The starting design is an 84-residue minibinder set against a nuclear transport factor 2 family protein from Myxococcaceae. Every structure and every gain or loss in binding described here is computed, and none has been measured.

The target sequence, which may be one domain of the protein: MRDRAALAQLPKAKPEDVKSQDAILKALYDVISGPAGTPRDWQRFRSLFYPGAQLIPLVKPPGATTVGARPITPDDYVTWGQESTATHGFFEKEIARQSHAFGALVQVMSTYEARGTQDGPLIAKGVNSIQLFNDGQRWWVMNIFWIDENTAGLKVPKDLTQK

The starting binder sequence: MEFDAFLMNAEEAKKYFEEIEKDIEEIVASATVVGNKKYYVAFVIYKKKGEEIYRRIDLRFEDKEEFEKVKKYAIEKGYIKEKQ

A model of the two together, with the target as the first chain:
Amino acid sequence: MRDRAALAQLPKAKPEDVKSQDAILKALYDVISGPAGTPRDWQRFRSLFYPGAQLIPLVKPPGATTVGARPITPDDYVTWGQESTATHGFFEKEIARQSHAFGALVQVMSTYEARGTQDGPLIAKGVNSIQLFNDGQRWWVMNIFWIDENTAGLKVPKDLTQK
Amino acid sequence: MEFDAFLMNAEEAKKYFEEIEKDIEEIVASATVVGNKKYYVAFVIYKKKGEEIYRRIDLRFEDKEEFEKVKKYAIEKGYIKEKQ
Repeated sequence: MRDRAALAQLPKAKPEDVKSQDAILKALYDVISGPAGTPRDWQRFRSLFYPGAQLIPLVKPPGATTVGARPITPDDYVTWGQESTATHGFFEKEIARQSHAFGALVQVMSTYEARGTQDGPLIAKGVNSIQLFNDGQRWWVMNIFWIDENTAGLKVPKDLTQK
Repeated sequence: MEFDAFLMNAEEAKKYFEEIEKDIEEIVASATVVGNKKYYVAFVIYKKKGEEIYRRIDLRFEDKEEFEKVKKYAIEKGYIKEKQ
């Protein structure tokens, strides 16, 4: 499939969202966050991801004793998110970041905390492993691969909690 | 990121509820459509004793009869409060 055709069908990104690594990561966390009953800007969300991008939670399904992976598309995430956020809030923020780059390729370990309300108790803490890509025009999210502490059976190590 | 949605049948869901029974805070029943496929959802909120983090998980059912068995079970156990 040609990249040209797939790119033409994506929502246009706001330049400010995709001008830097900081900008696209901030946009990612901002766009998925909000109170119950407030629709997220899912067009903005989709605009951050390159065609063929994957979101891959590491999970323990009910009854499982080992961790598995569940690759999904940005559209799968939007469909789930439209239902989930109608009744439940979600606020995710980055608390630490480590980046490694080789030209256009960037791998990020982004440590996060999440809450159901802005001032409520934590509902998750974990690590988003994010691959970013610069095509010469903008930054793109290529993959998000993540695990939380409950699923890992471990606390996020100290070296991933330092800015 | 969050995305805890798992396809279930009634037997699997009942077994799971038995495993977390003492930790269940709330179950909300609904339906959703993904593409042209309909799912029935039991959204589960639970918190293990001694932990500060609430857990949230979607149990999804393709078969309405299987979902109704689970919903009836959850109502009987008091996980879902009936409204008049």

The binder sits mainly on its N-terminal loop. Its Met1 lies against the target's Tyr77, Ile144 and Trp146, with backbone hydrogen bonds to target Glu92, Asn128 and Trp146. Binder Glu2 rests on target Trp80 and Phe90, and binder Phe3 nestles among target residues that include Pro57, Ile72, Tyr77, Trp80 and Trp146. Further along, the binder's Phe6, Met8 and Tyr16 meet the target loop that runs from Val59 to Pro62.

Each round makes one or more substitutions in the baseline, meaning the best binder so far, and compares the variant with it.

## Round 1: Arg55Lys

Arg55, on the binder's fourth strand, has no consistent contact with the target and is changed to lysine. The predicted outcome for binding is a decline.

The variant cannot be placed on the target with confidence, so there are no contacts to explain the result. The starting design remains the baseline.

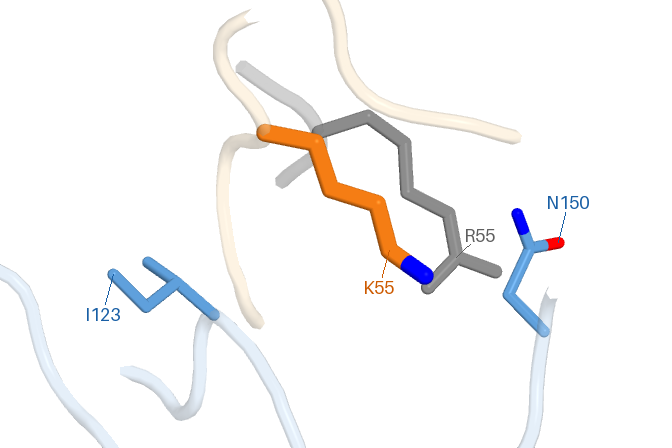
Arg55Lys, laid onto the earlier design's pose, with the old side chain in gray, the new one in orange, and target Ile123 and Asn150 in blue. In every panel, a dashed line is a polar contact in that particular model; the text follows the consensus of the predictions, so the two can differ.

## Round 2: Asp4Gln and Asp58Glu

Asp4, in the binder's N-terminal loop, has no regular partner and becomes glutamine. Asp58, on the fourth strand near the similarly charged target Glu83, becomes glutamate. The pair seems to help predicted binding.

Gln4 only brushes target Val59, Asp148 and Thr151, while Glu58 hydrogen-bonds to target Trp80 and stays near Glu83. Binder Tyr54 gains a backbone pairing with target Leu122, although binder Met1 loses its bond to target Asn128. Glutamate's extra reach may matter, but neither substitution is tested alone. Both are carried forward.

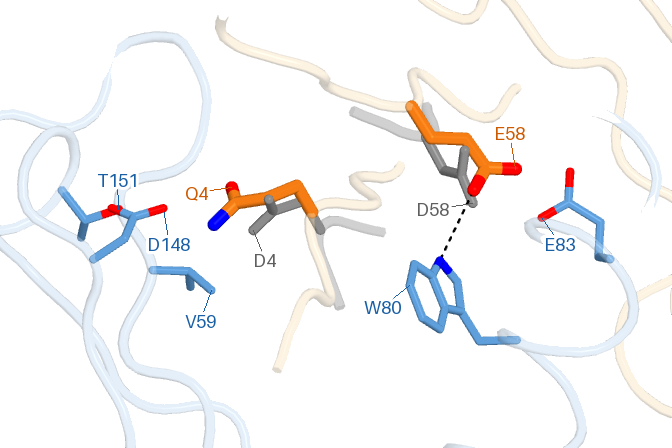
Asp4Gln and Asp58Glu with target Val59, Trp80, Glu83, Asp148 and Thr151.

## Round 3: Glu2Met

Binder Glu2 lies against target Trp80 and Phe90 and makes a backbone hydrogen bond to target Tyr77. The Glu2Met variant is expected to bind much more strongly than the baseline.

Met2 settles against target Phe90 and Ile123. New backbone hydrogen bonds link binder Met1 to target Tyr112 and Asn128, and binder Ile53 to target Asn150. Pressing a charged group against nonpolar side chains costs it contact with water, so a flexible, nonpolar methionine probably suits this patch better. Glu2Met joins the baseline.

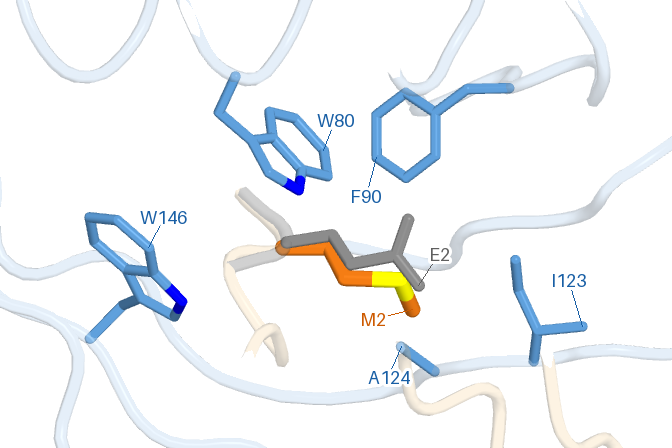
Glu2Met with target Trp80, Phe90, Ile123, Ala124 and Trp146.

## Round 4: Glu51Ser and Ile53Met

In one binder loop, Glu51, which grazes target Asn150, becomes serine. Ile53, which lies along target Leu122 to Lys125 and bonds through its backbone to Asn150, becomes methionine. The computed outcome is a large decline in binding.

Ser51 has no lasting contact, and Met53 keeps only target Leu122 and Ala124. New contacts elsewhere, including a bond from binder Lys48 to target Asn150, do not compensate. Branched isoleucine may fit this target strand better, though the serine could share the blame. Neither is kept.

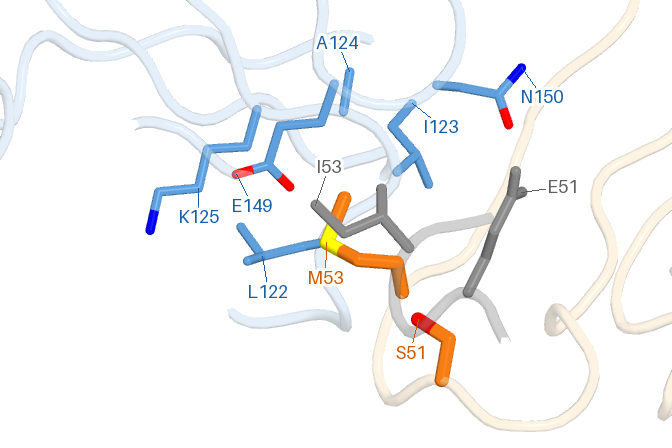
Ile53Met and Glu51Ser with target Leu122 to Lys125, Glu149 and Asn150.

## Round 5: Tyr39Arg

Tyr39, on the binder's third strand, makes glancing contact with target Glu83. The Tyr39Arg substitution seems to hurt modelled binding.

Arg39 does form a salt bridge with Glu83. Elsewhere, however, binder Ile53 loses its bond to target Asn150, and binder Tyr54 comes away from target Ile123. The new charge pair may be worth less than the contacts given up. Tyr39 stays.

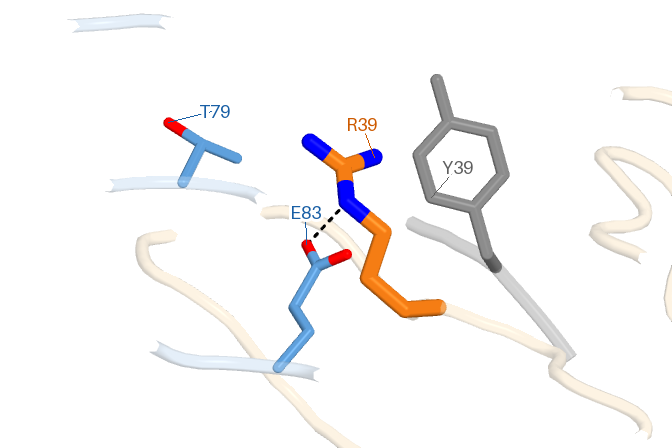
Tyr39Arg with target Thr79 and Glu83.

## Round 6: Arg60Thr

In the baseline, Arg60 on the binder's fourth strand forms a salt bridge with target Glu83. The Arg60Thr variant is predicted to bind far more weakly.

Thr60 makes no stable contact with the target. Short and uncharged, it cannot replace the salt bridge, which is the likely cause of the drop. Arg60 is retained.

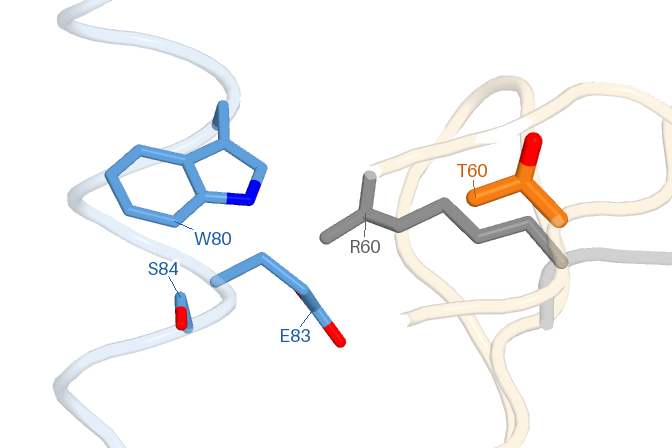
Arg60Thr with target Trp80, Glu83 and Ser84.

## Round 7: Arg56Lys

Arg56, on the same binder strand, hydrogen-bonds to the backbone of target Gly89 and leans on target Ile123. It is changed to lysine, and the predicted outcome is a steep decline in binding.

Lys56 turns instead to target Ser84 and His88, and binder Glu58 loses its own hydrogen bond to Ser84. Positive charge alone appears insufficient: arginine's longer reach and flat guanidinium group probably let it engage the target backbone. The baseline is unchanged.

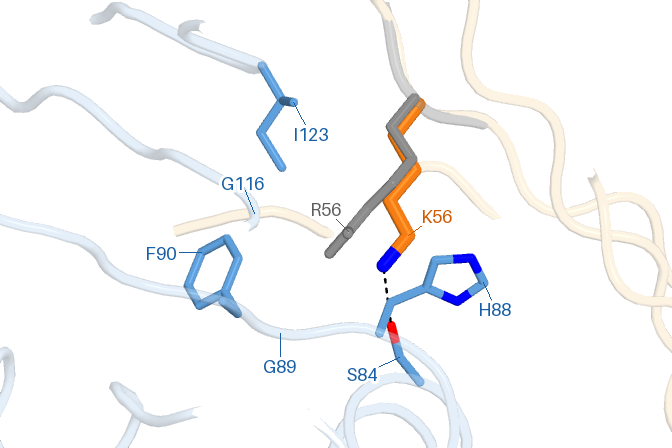
Arg56Lys with target Ser84, His88, Gly89, Phe90, Gly116 and Ile123.

## Round 8: Leu59Ile

Leu59, also on the binder's fourth strand, only skims target Pro62. The Leu59Ile substitution seems to hurt predicted binding badly.

Ile59 has no persistent contact, and hydrogen bonds disappear between binder Ile53 and target Asn150 and between binder Glu58 and target Trp80. The faint local contact hardly explains so large an effect. Moving the side chain's branch nearer the backbone may shift how the strand sits. Leu59 stays.

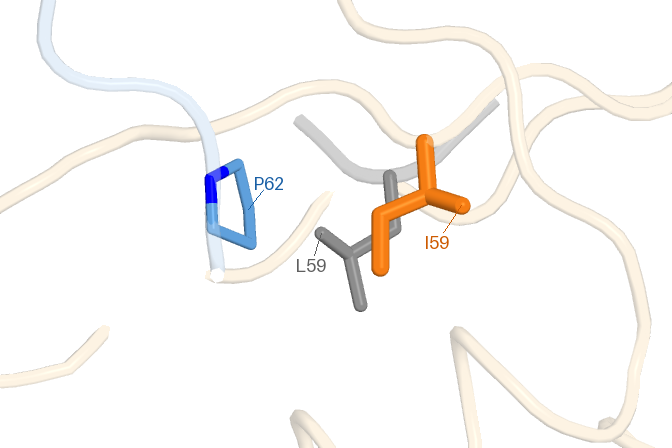
Leu59Ile with target Pro62.

## Round 9: Arg56Leu

Binder Arg56, with its bond to the target's Gly89 backbone and its contact with target Ile123, now becomes leucine. This variant is expected to show much weaker binding than the baseline.

Leu56 rests against target His88 and Ile123, but its side chain cannot donate a hydrogen bond. Lysine keeps the charge and leucine keeps the nonpolar contact, yet both lose the bond to Gly89, which suggests that this bond matters. The substitution is dropped.

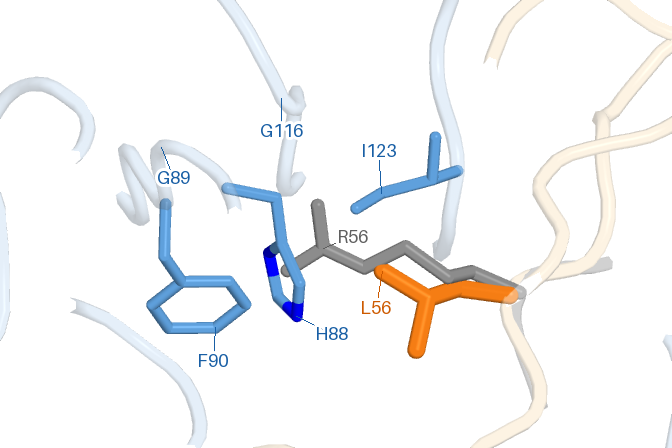
Arg56Leu with target His88, Gly89, Phe90, Gly116 and Ile123.

## Round 10: Phe6Leu

Phe6, on the binder's first strand, covers target Val59, Pro61 and Pro62. It is replaced by leucine, and the modelled outcome is a large loss of binding.

Leu6 reaches only Pro61, and binder Met8 also loses its hold on Pro62. Aromatic rings stack well against prolines, and the smaller leucine probably cannot span this target loop. Phe6 is retained.

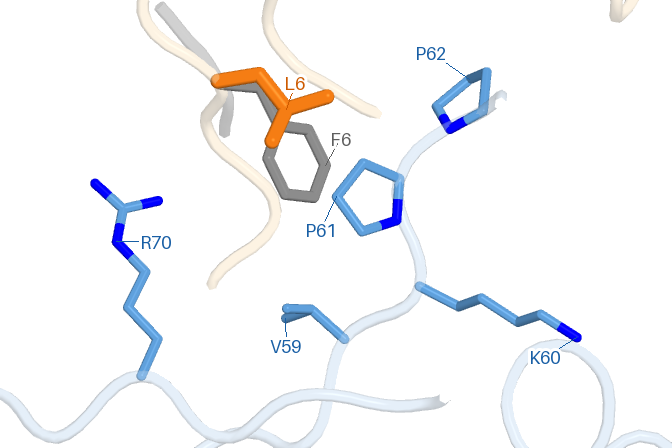
Phe6Leu with target Val59 to Pro62 and Arg70.

## Round 11: Ser30Gly and Arg60Lys

Ser30, on the binder's second strand and without a regular target partner, becomes glycine. Arg60, paired with target Glu83, becomes lysine. Together they seem to hurt computed binding.

Gly30 just reaches target Thr87, and Lys60 preserves the salt bridge. However, binder Met1 loses its bonds to target Tyr112 and Asn128, and binder Phe3 leaves target Pro57. The retained charge may be why the decline is milder than with Arg60Thr, but the effects of lysine and glycine cannot be separated. Neither is kept.

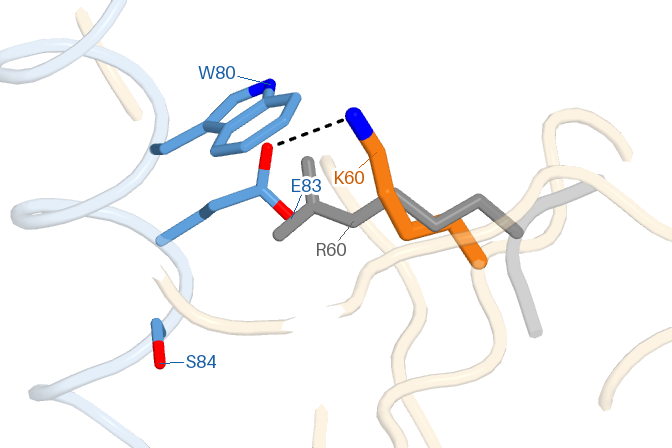
Arg60Lys with target Trp80, Glu83 and Ser84.

## Round 12: Ala5Lys and Arg56Pro

Ala5, on the binder's first strand, bonds through its backbone to target Arg70 and becomes lysine. Arg56, the partner of target Gly89 and Ile123, becomes proline. The variant is predicted to bind far more weakly than the baseline.

No reliable arrangement of the complex emerges. Proline fits poorly within strands and cannot supply arginine's bond to Gly89, so it is a plausible cause, although Lys5 may contribute. Both are discarded.

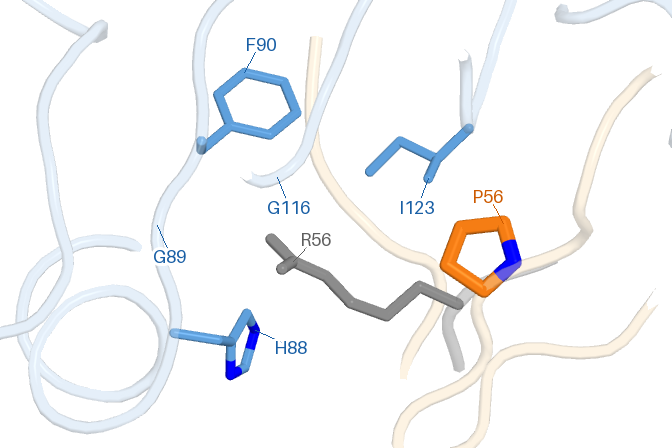
Arg56Pro with target His88, Gly89, Phe90, Gly116 and Ile123.

## Round 13: Ile45Leu

Ile45, on the binder's third strand, has no sustained contact with the target and is changed to leucine. The predicted outcome for binding is an improvement.

Leu45 lightly touches target Ile123, which is too little to explain the gain with any certainty. Its shape may simply fit better at the edge of the interface. Ile45Leu enters the baseline.

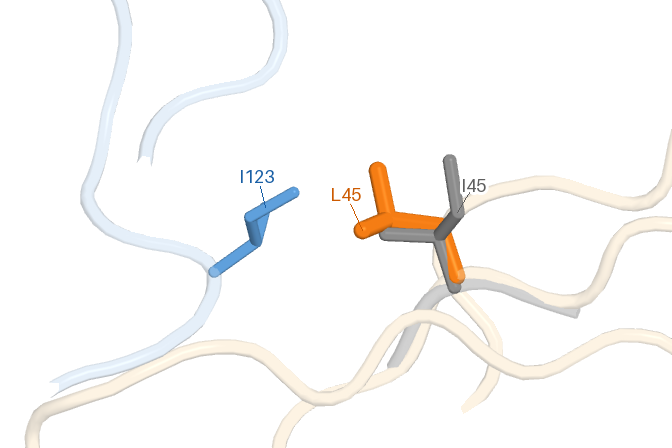
Ile45Leu with target Ile123.

## Round 14: Glu58Met

Binder Glu58 lies against target Trp80 and hydrogen-bonds to it and to Ser84, close to the negative charge of target Glu83. The Glu58Met substitution seems to hurt predicted binding severely.

Met58 contacts target Glu83 and Ser84 but loses the hydrogen bonds, and binder Met1 and Phe3 also shed contacts. Glutamate's bonds apparently outweigh any repulsion from Glu83. The same exchange is favored at binder position 2, which shows how much a substitution depends on its surroundings. Glu58 stays.

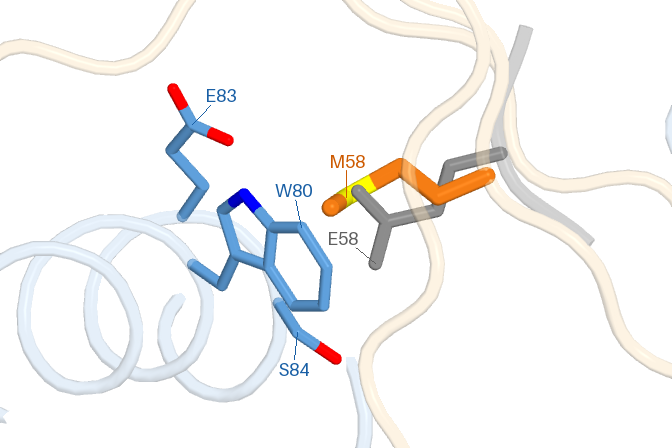
Glu58Met with target Trp80, Glu83 and Ser84.

## Round 15: Val34His and Tyr54Val

Val34, on the binder's second strand against target Gln82 and Glu83, becomes histidine. The binder's loop residue Tyr54, which contacts target Pro121 and Ile123 and pairs backbones with Leu122, becomes valine. The variant is expected to show much weaker binding than the baseline.

His34 keeps only Glu83, while Val54 holds the backbone pairing and Pro121 but loses Ile123. Binder Ile53 and Arg55 also lose their bonds to target Asn150. A smaller side chain may loosen this binder loop, but the histidine's share is unknown. Neither is carried forward.

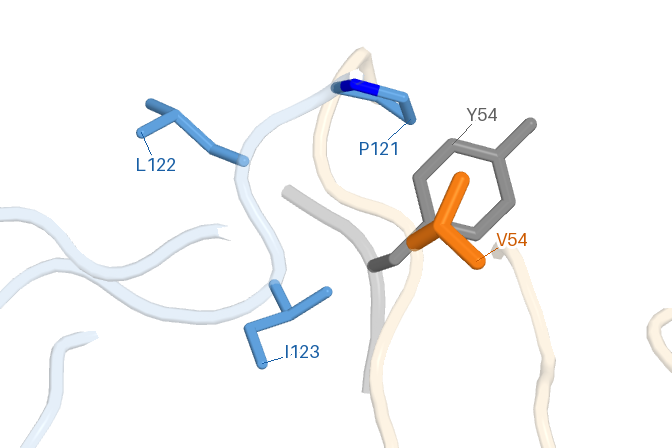
Tyr54Val with target Pro121, Leu122 and Ile123.

## Round 16: Val41Asn

Val41, on the binder's third strand, is in marginal contact with target Glu83 and is changed to asparagine. The computed outcome for binding is a decline.

Asn41 finds no steady partner, binder Val34 leaves target Gln82, and binder Tyr39 leaves target Glu83. Valine suits strands better than asparagine and may help hold those neighbours in place. Val41 is retained.

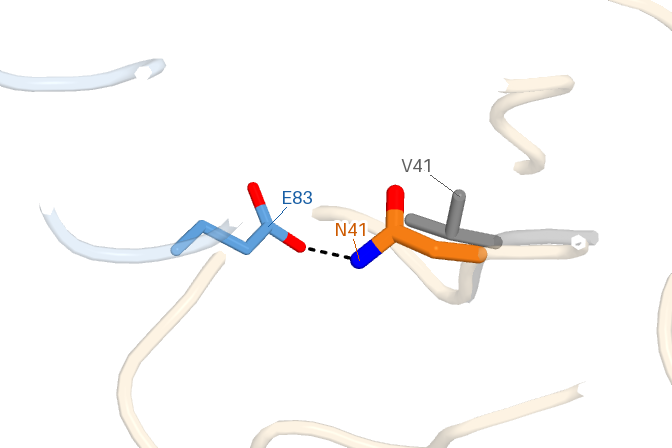
Val41Asn with target Glu83.

## The resulting design

The best design carries Glu2Met, Asp4Gln, Ile45Leu and Asp58Glu. It is predicted to bind far better than the starting design, and its interface is modelled with confidence.

Its sequence: MMFQAFLMNAEEAKKYFEEIEKDIEEIVASATVVGNKKYYVAFVLYKKKGEEIYRRIELRFEDKEEFEKVKKYAIEKGYIKEKQ

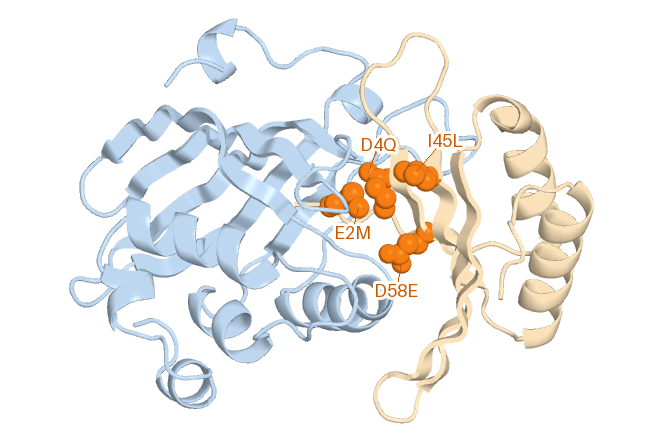
The whole final complex, with the target in pale blue, the binder in pale orange, and side chains that differ from the start as orange spheres.

## What this target wants

The predictions favor a nonpolar N-terminal anchor, with binder Met1, Met2 and Phe3 against the target's Tyr77, Trp80, Phe90, Ile123 and Trp146. Methionine in place of glutamate at position 2 gives the largest predicted gain. Nearby, an aromatic ring at binder position 6 suits the target's Val59, Pro61 and Pro62. Along the target's Pro121 to Lys125, the favored design keeps Ile53 and Tyr54, though each is changed only alongside another substitution.

Around the target helix bearing Trp80, Glu83 and Ser84, and the loop that follows it, the predictions favor specific polar partners. These are binder Arg56 for the Gly89 backbone, Glu58 for Trp80 and Ser84, and Arg60 for Glu83.

They disfavor trading those polar side chains for shorter or nonpolar ones, shrinking the ring at position 6, and adding an arginine at position 39 despite its salt bridge. Binder positions with little direct contact also deserve care, since the predictions prefer valine to asparagine at 41, arginine to lysine at 55, and leucine to isoleucine at both 45 and 59.